# Mutating a minibinder against inositol phosphatase

The starting design was a 76-residue minibinder that lay with one strand along an exposed strand edge of its target, an inositol phosphatase, and its helix across the adjoining sheet.

Target sequence: MPPSSVCSLSAGFSPSTTHAGRVPAGLVPAEGNVNHLHALPEWAVTVTLVRDNQPVLTAVHLPLTGQTCTALAGAGARLDGRPLHVSQAADLGLSLVATSRARPDEDEKTVRRIGSSVTAMLLDALVVRTSVPATLHLLDVAAGRTDAFRQFAGARTDLLPGALLVAEAGGRISDTEGRPWTPQSKSFLAAAPGVHTAAVTTLSR

Starting binder: MEEEEYEIRIGDENIVLRAKKKRDPDFGDLPIIYRSPDGKGEYVLSFFAPDPSKYPEQLRKMFELLEFVMELDRRR

Structure prediction before any mutation:
């Protein structure tokens, strides 16, 4: 039997820190923190264990819904204990594709590449959804609600949870050129297997 | 160096988190990192705020989630 505290994501402990709960100031690369500050619901809290440069265990908690997603390498992805599976989409032209934006400090060339890729996806896919944060789009892919997600930019902490979630839900993870993804990759693509190759072709133009 | 350390209590354990003061080129963000006790991994926390005293519920949820993930790791 699992311990009763294992599934609790509410107040069950009181962390104490030498900085009275403070963390260092800096640029906030929020998992939707800007959305939270503007009373929008799309934000999450995540923890990912990385071993040998790979995500091996992750949890994503959505405070406004109380939902928790987990993935364990080799053991599948789950939402509140229920198995997650990517979609069975086979035709990119009927698929929902999502993207996140570049970071605020991204150079103009990268921003223009993102814009061109949105145009390419609008021509080739049914719907393109553009918002932050990446983790919520990746949860949608893992749950089979959408069919692909891409990001241009270096490896990001906000891609680690979603990479494992989608992979453990039966999806395919790569860079946008179809090469194996690592945290050091400069682009990211997660997709249902049936549309992954077509998405690579679209993003390579 | 360019990190700060924070000691917090999770369950019966005191753990030390490290947070970088500047963007980490390898992660592209300002992650909070806890090196696993066996030295073979890192728990990467993606929530980060410049003043966590303004976000006590989010911080509490993050630490609860860390404890949850650490327990799952022990059971593997």
């Amino acid at each position: 039997m699992p311990p009763s505290s294992v599934c609790s994501l509410s107040a069950g402990f009181s962390p104490s820190t030498t900085h009275a709960g403070r963390v260092p100031a800096g640029l906030v690369p929020a998992e939707g923190n800007v959305n939270h500050l503007h009373a929008l619901p799309e934000w999450a809290v995540t923890v990912t264990l990385v071993r040998d440069n790979q995500p091996v265990l992750t949890a994503v908690h959505l405070p406004l819904t109380g939902q928790t997603c987990t993935a364990l390498a080799g053991a599948g992805a789950r939402l509140d204990g229920r198995p997650l599976h990517v979609s069975q989409a086979a035709d990119l032209g009927l698929s929902l594709v999502a993207t996140s934006r570049a970071r605020p400090d991204e150079d103009e060339k990268t921003v223009r590449r993102i814009g061109s890729s949105v145009t390419a996806m609008l021509l080739d896919a049914l719907v393109v959804r553009t918002s932050v944060p990446a983790t919520l789009h990746l949860l949608d892919v893992a749950a089979g609600r959408t069919d692909a997600f891409r990001q241009f930019a270096g490896a990001r902490t906000d891609l680690l949870p979603g990479a494992l979630l989608v992979a453990e839900a039966g999806g395919r993870i790569s860079d946008t050129e179809g090469r194996p993804w690592t945290p050091q990759s400069k682009s990211f693509l997660a997709a249902a297997p049936g549309v992954h190759t077509a998405a690579v072709t679209t993003l390579s133009r | 160096m360019e990190e700060e350390e924070y000691e917090i209590r999770i369950g019966d354990e005191n753990i030390v988190l490290r947070a970088k003061k500047k963007r980490d080129p390898d992660f592209g963000d300002l992650p909070i990192i806890y090196r696993s006790p066996d030295g073979k991994g890192e728990y990467v926390l993606s929530f980060f705020a410049p003043d966590p005293s303004k976000y006590p519920e989010q911080l509490r949820k993050m630490f609860e989630l860390l404890e949850f993930v650490m327990e799952l790791d022990r059971r593997r």

On the binder's fourth strand, Glu42, Val44 and Ser46 made backbone hydrogen bonds with target Val50, Thr48 and Thr46. Binder Tyr43 and Leu45, together with helix residues Met62, Leu65, Leu66, Val69 and Leu72, covered a hydrophobic patch formed by target Val45, Val47, Leu49, Leu57 and Ala59. At its edge, binder Asp38 and Asp73 formed salt bridges with target Arg51.

All structures and binding outcomes here came from computation, not from measurement.

## Trial 1: I8S

The I8S variant was predicted to associate as readily as the running best, the starting design. Binder Ile8, on the first strand, had rested against target Thr17, whereas serine found no steady partner. That loop contact apparently contributed little, and the mutation was not kept.

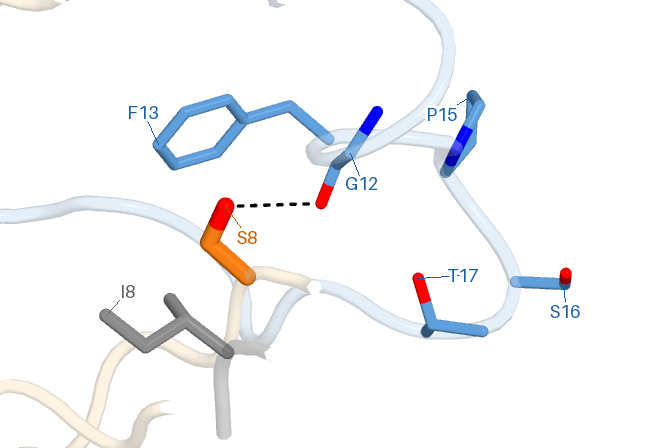
I8S near target Phe13, Pro15 and Thr17, with the old side chain gray, the new one orange and target residues blue. The close-ups each come from a single predicted structure, whose polar contacts are dashed; the text counts only contacts that most of the models share.

## Trial 2: F68M

The modelled interface for F68M was likely as good as that of the running best. On the binder helix, Phe68 had covered target Ala59 and Thr70; methionine reached target Thr68 instead. A flexible nonpolar chain seemed an adequate substitute for the ring, but Phe68 stayed.

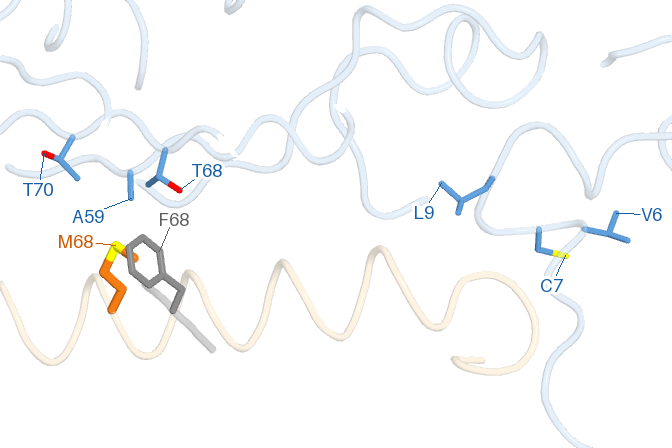
F68M beside target Ala59, Thr68 and Thr70.

## Trial 3: G41N

Predicted affinity after G41N stood above that of the running best. Binder Gly41, in the loop before the pairing strand, had only grazed target Leu49, Val50 and Arg51. Asparagine packed against Leu49 and hydrogen-bonded to Arg51, which plausibly explained the gain. As the pose shifted, binder Phe47 gained a backbone hydrogen bond with target Ala30, and binder Asp38 lost its salt bridge. G41N was carried forward.

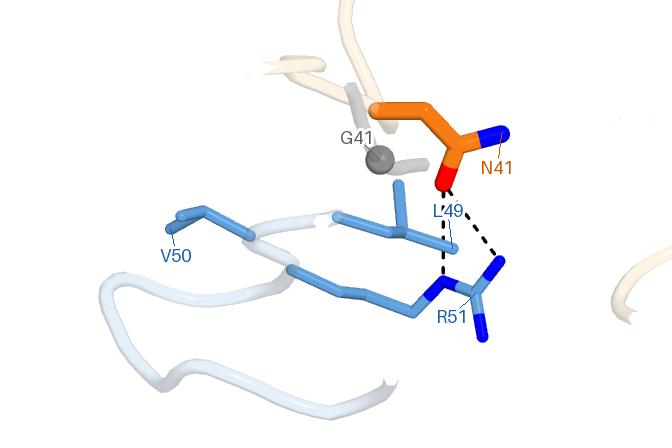
G41N beside target Leu49, Val50 and Arg51.

## Trial 4: V16T

The V16T variant was no different from the running best in predicted binding and was set aside. Neither side chain, on the binder's second strand, made steady contact with the target. Binder Phe47 exchanged its bond to target Ala30 for packing against target Pro29.

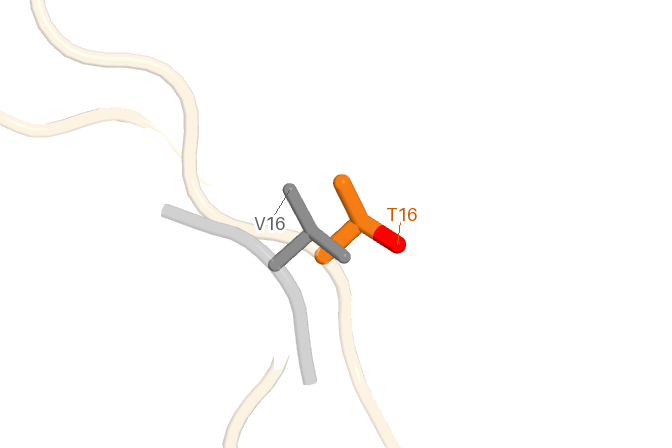
V16T, with no target residue near enough to be drawn.

## Trial 5: L72I

The L72I variant was expected to associate as readily as the running best. Both isomers packed from the binder helix against target Leu57, suggesting tolerance for either branching pattern. New contacts from binder Tyr55 to target His36 and binder Gln58 to target Pro63 brought no clear benefit, so Leu72 remained.

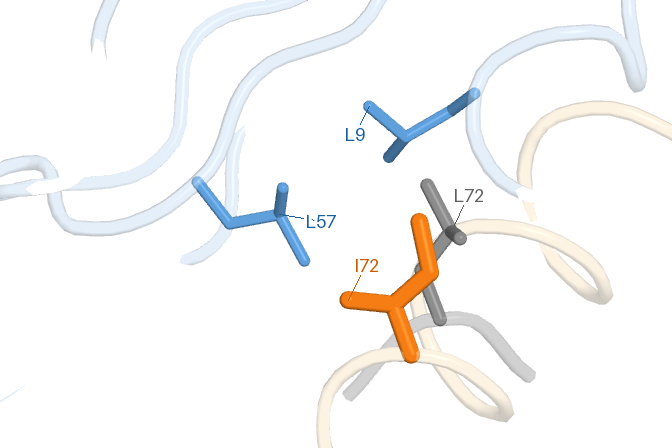
L72I beside target Leu9 and Leu57.

## Trial 6: E42D+F47Y

The computed interface for E42D+F47Y likely matched that of the running best. The shorter binder Asp42 kept the backbone bond to target Val50 but lost glutamate's salt bridge with target Arg156. Binder Tyr47 packed against target Asn33 and Val45 in place of the Ala30 bond. Gains and losses may have cancelled, and neither mutation was kept.

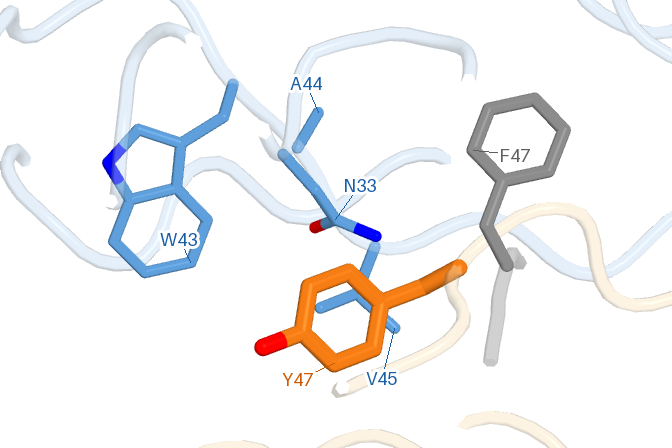
F47Y near target Asn33, Trp43 and Val45, with the old binder laid onto the new pose.

## Trial 7: F48Y

Predicted affinity after F48Y stood level with that of the running best. Binder Phe48, at the end of the pairing strand, had merely brushed target Leu27 and Val28. Tyrosine bonded to target Asn33 through its backbone, which required no added hydroxyl, while binder Phe47 lost its Ala30 bond. Phe48 was retained.

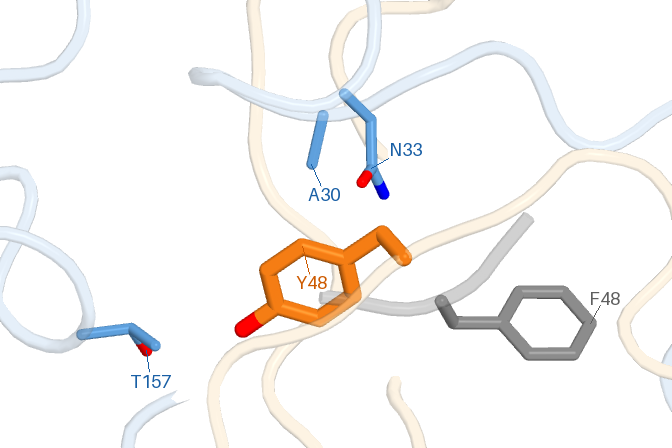
F48Y near target Ala30, Asn33 and Thr157, with the old binder superimposed on the new pose.

## Trial 8: Q58L

The Q58L variant was predicted to bind much like the running best and was not adopted. Binder Gln58, on the helix, had hydrogen-bonded to target His36 and touched target Trp43. Leucine lay against both rings, so nonpolar packing perhaps compensated for the missing bond.

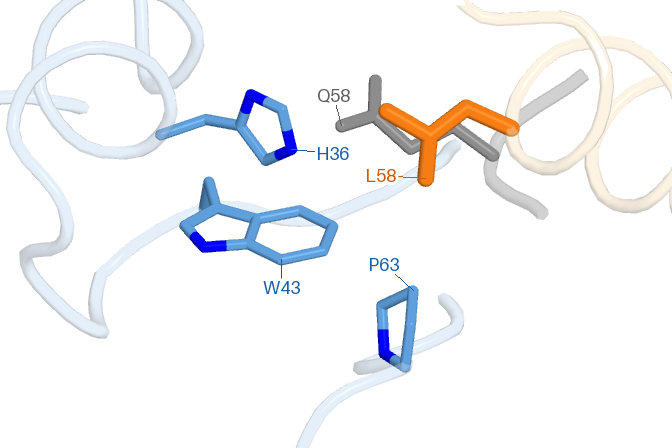
Q58L near target His36, Trp43 and Pro63, with the old binder overlaid on the new pose.

## Trial 9: F47L+A49V

The F47L+A49V variant was modelled as associating about as readily as the running best. Binder Leu47 lost the backbone bond to target Ala30 and found no steady replacement. Binder loop position 49 went from skimming target Leu27 and Val28 to skimming target Asn33. Neither position seemed decisive in this pose, and the pair was dropped.

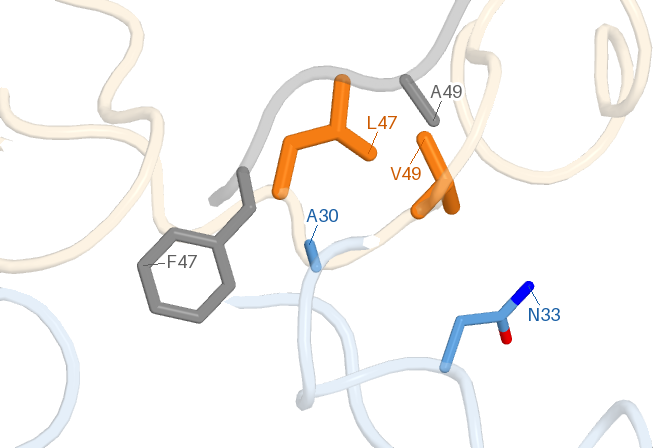
F47L+A49V near target Ala30 and Asn33, with the old binder laid onto the new pose.

## Trial 10: E64L

The predicted interface for E64L was likely on a par with that of the running best. Neither glutamate nor leucine at this binder helix position held a steady target contact, which may explain why removing the charge mattered little. Glu64 stayed.

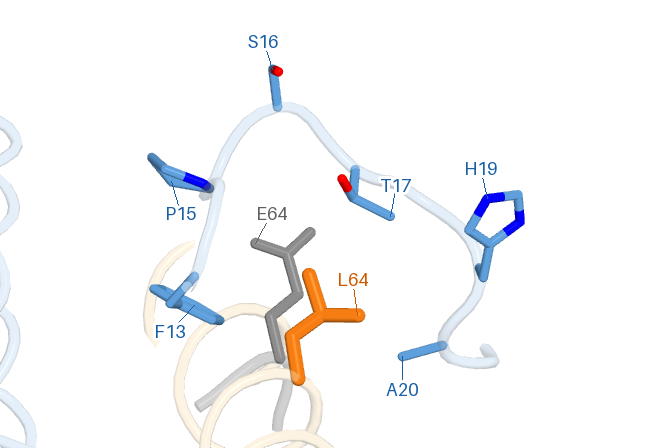
E64L near target Phe13, Pro15 and His19.

## Trial 11: P52S+L66R

Predicted affinity after P52S+L66R fell far below that of the running best, and both mutations were discarded. Binder loop position 52 had no steady contact before or after. Binder Arg66 still met target Val47, as leucine had, but brought a charge into the hydrophobic patch. That was a likely cost, although losing proline's rigidity could also have contributed.

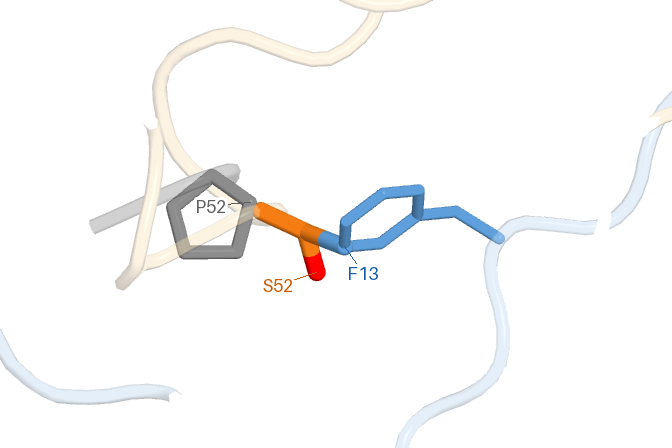
P52S near target Phe13, with the old binder superimposed on the new pose.

## Trial 12: G28Y

The G28Y variant was a weaker predicted binder than the running best and was rejected. Binder Gly28 had sat lightly against target Ala155, Thr157 and Asp158; tyrosine packed against target Pro104 and Asp105 instead. The added packing did not explain the decline. Possibly this binder loop needed glycine's small size or backbone freedom.

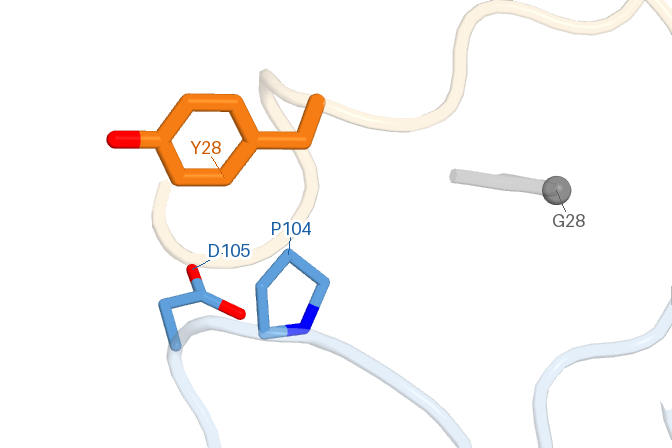
G28Y near target Pro104 and Asp105, with the old binder overlaid on the new pose.

## Trial 13: V44A+L72K

The V44A+L72K variant was predicted to associate far less readily than the running best. Binder Ala44 preserved the backbone bond with target Thr48 but lost valine's packing against target Thr157 and Leu160. Binder Lys72 placed a charged residue against target Leu57, where leucine and isoleucine had both served. Either change could have weakened hydrophobic packing, and neither was kept.

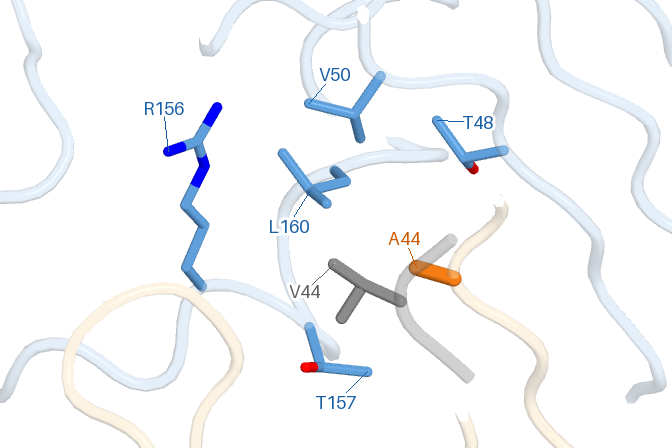
V44A beside target Thr48, Thr157 and Leu160.

## Trial 14: L45R+L59V

The computed interface for L45R+L59V was likely far worse than that of the running best, and the pair was discarded. Binder Leu45 had packed against target Val47, while binder Leu59 had no steady partner. The variant could not be placed reliably, leaving no new contacts to interpret. Arginine facing the hydrophobic patch was a plausible cause, but valine, a poorer helix former than leucine, could not be excluded.

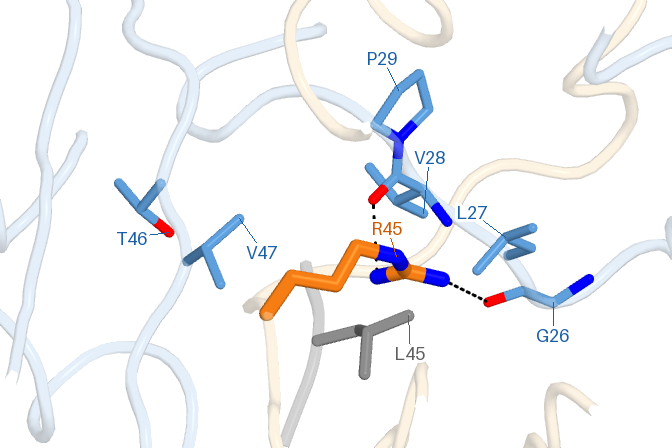
L45R with target Leu27, Pro29, Thr46 and Val47.

## Trial 15: F47L+P56E

Predicted affinity after F47L+P56E stood far above that of the running best, and both mutations were carried forward. Binder Leu47 packed against target Pro29 and Trp43, replacing the Ala30 backbone bond. In the binder helix, Glu56 touched target Val23, where proline had made no steady contact.

The pose shifted too. Binder Phe48 now extended the strand pairing to target Ala44 and nestled against target Pro133, Thr135 and Leu136, while binder Tyr6 engaged target Gly26 and Leu27. F47L had brought no gain alongside A49V, so removing a helix proline may have enabled this arrangement. However, P56E was never tried alone, and the credit belonged to the pair.

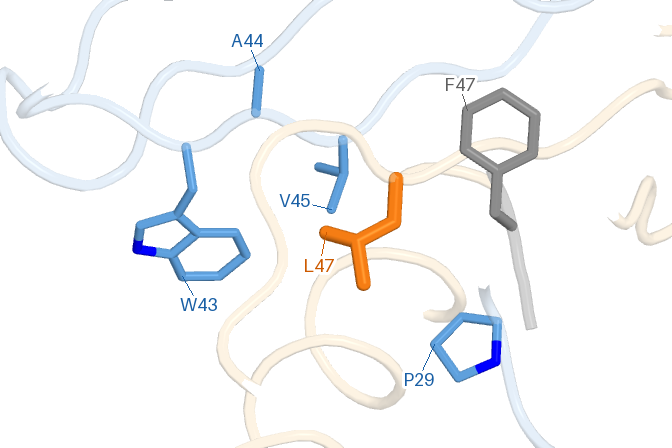
F47L near target Pro29 and Trp43, with the old binder laid onto the new pose.

## Trial 16: F48Y

On this background, the F48Y variant was no different from the running best in predicted binding. Binder Tyr48 kept the backbone bond to target Ala44 and the packing against target Pro133 and Leu136. It gained target Leu40 but no longer packed against target Ala44, Thr46 or Thr135. Either ring appeared to fit, and Phe48 remained.

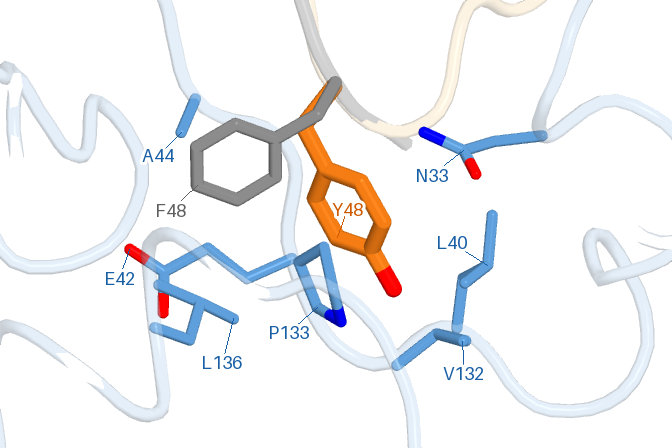
F48Y among target Leu40, Ala44, Pro133 and Leu136.

## Trial 17: Y43F+Y55F

The Y43F+Y55F variant was expected to associate far less readily than the running best and was rejected. Binder Phe43 kept contact with target Leu49 but lost Val47. Binder Tyr55 had packed against target Val28 and Pro29 and hydrogen-bonded to the backbone of target Ala30; phenylalanine, lacking the hydroxyl, lay against target Val23 and Leu27 instead. Binder Leu30, Leu59 and Phe63 also lost contacts with that target loop. The Tyr55 hydroxyl may have anchored the loop, but the two mutations were not separated.

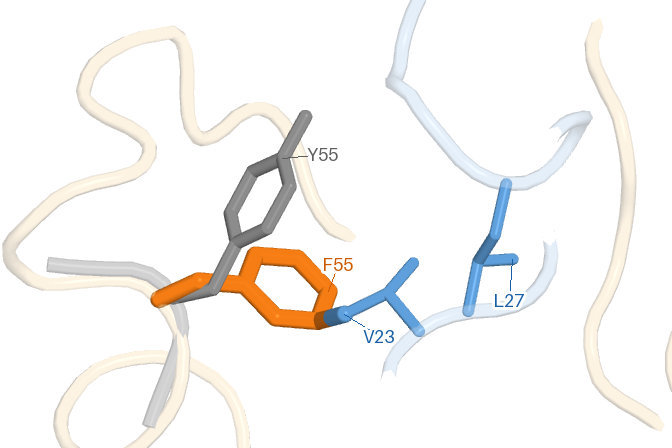
Y55F near target Val23 and Leu27, with the old binder superimposed on the new pose.

## The final design

The overall best carried G41N+F47L+P56E and was predicted to bind far better than the starting design, with a confidently modelled interface.

Final binder: MEEEEYEIRIGDENIVLRAKKKRDPDFGDLPIIYRSPDGKNEYVLSLFAPDPSKYEEQLRKMFELLEFVMELDRRR

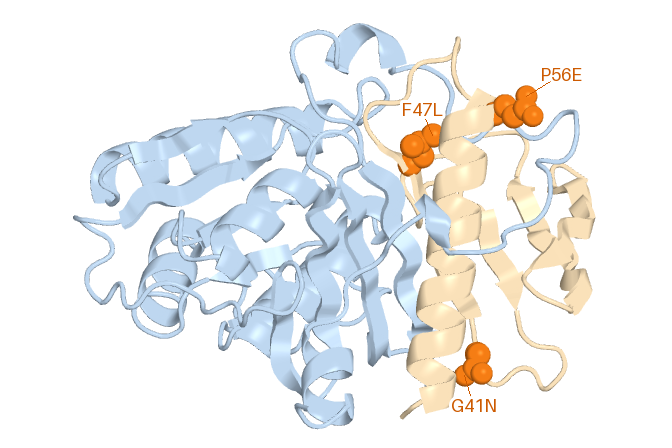
The whole final complex, with the target pale blue, the binder pale orange and the G41N, F47L and P56E side chains as orange spheres.

## What this target wants from a binder

The predictions favored a binder strand whose positions 42, 44, 46 and 48 paired through the backbone with target Val50, Thr48, Thr46 and Ala44. Valine at binder 44 reached target Leu160, and either phenylalanine or tyrosine suited 48. Nonpolar side chains at binder 45, 62, 65, 66, 69 and 72 covered the patch around target Val47 and Leu57, while binder Asn41 and Asp73 offered polar partners to target Arg51.

They also favored holding the target loop from Val23 to Ala30 with binder Tyr6, Tyr55, Leu59 and Phe63, an arrangement seen once Leu47 and Glu56 came together. Binder positions 8, 16, 58, 64 and 68 tolerated the substitutions tried, though only the earlier poses were tested.

The predictions disfavored a bulky ring at binder 28. They also argued against positive charges at binder 45, 66 or 72, shrinking Val44, and removing the hydroxyls of Tyr43 and Tyr55 together, although each of these warnings rested on paired mutations.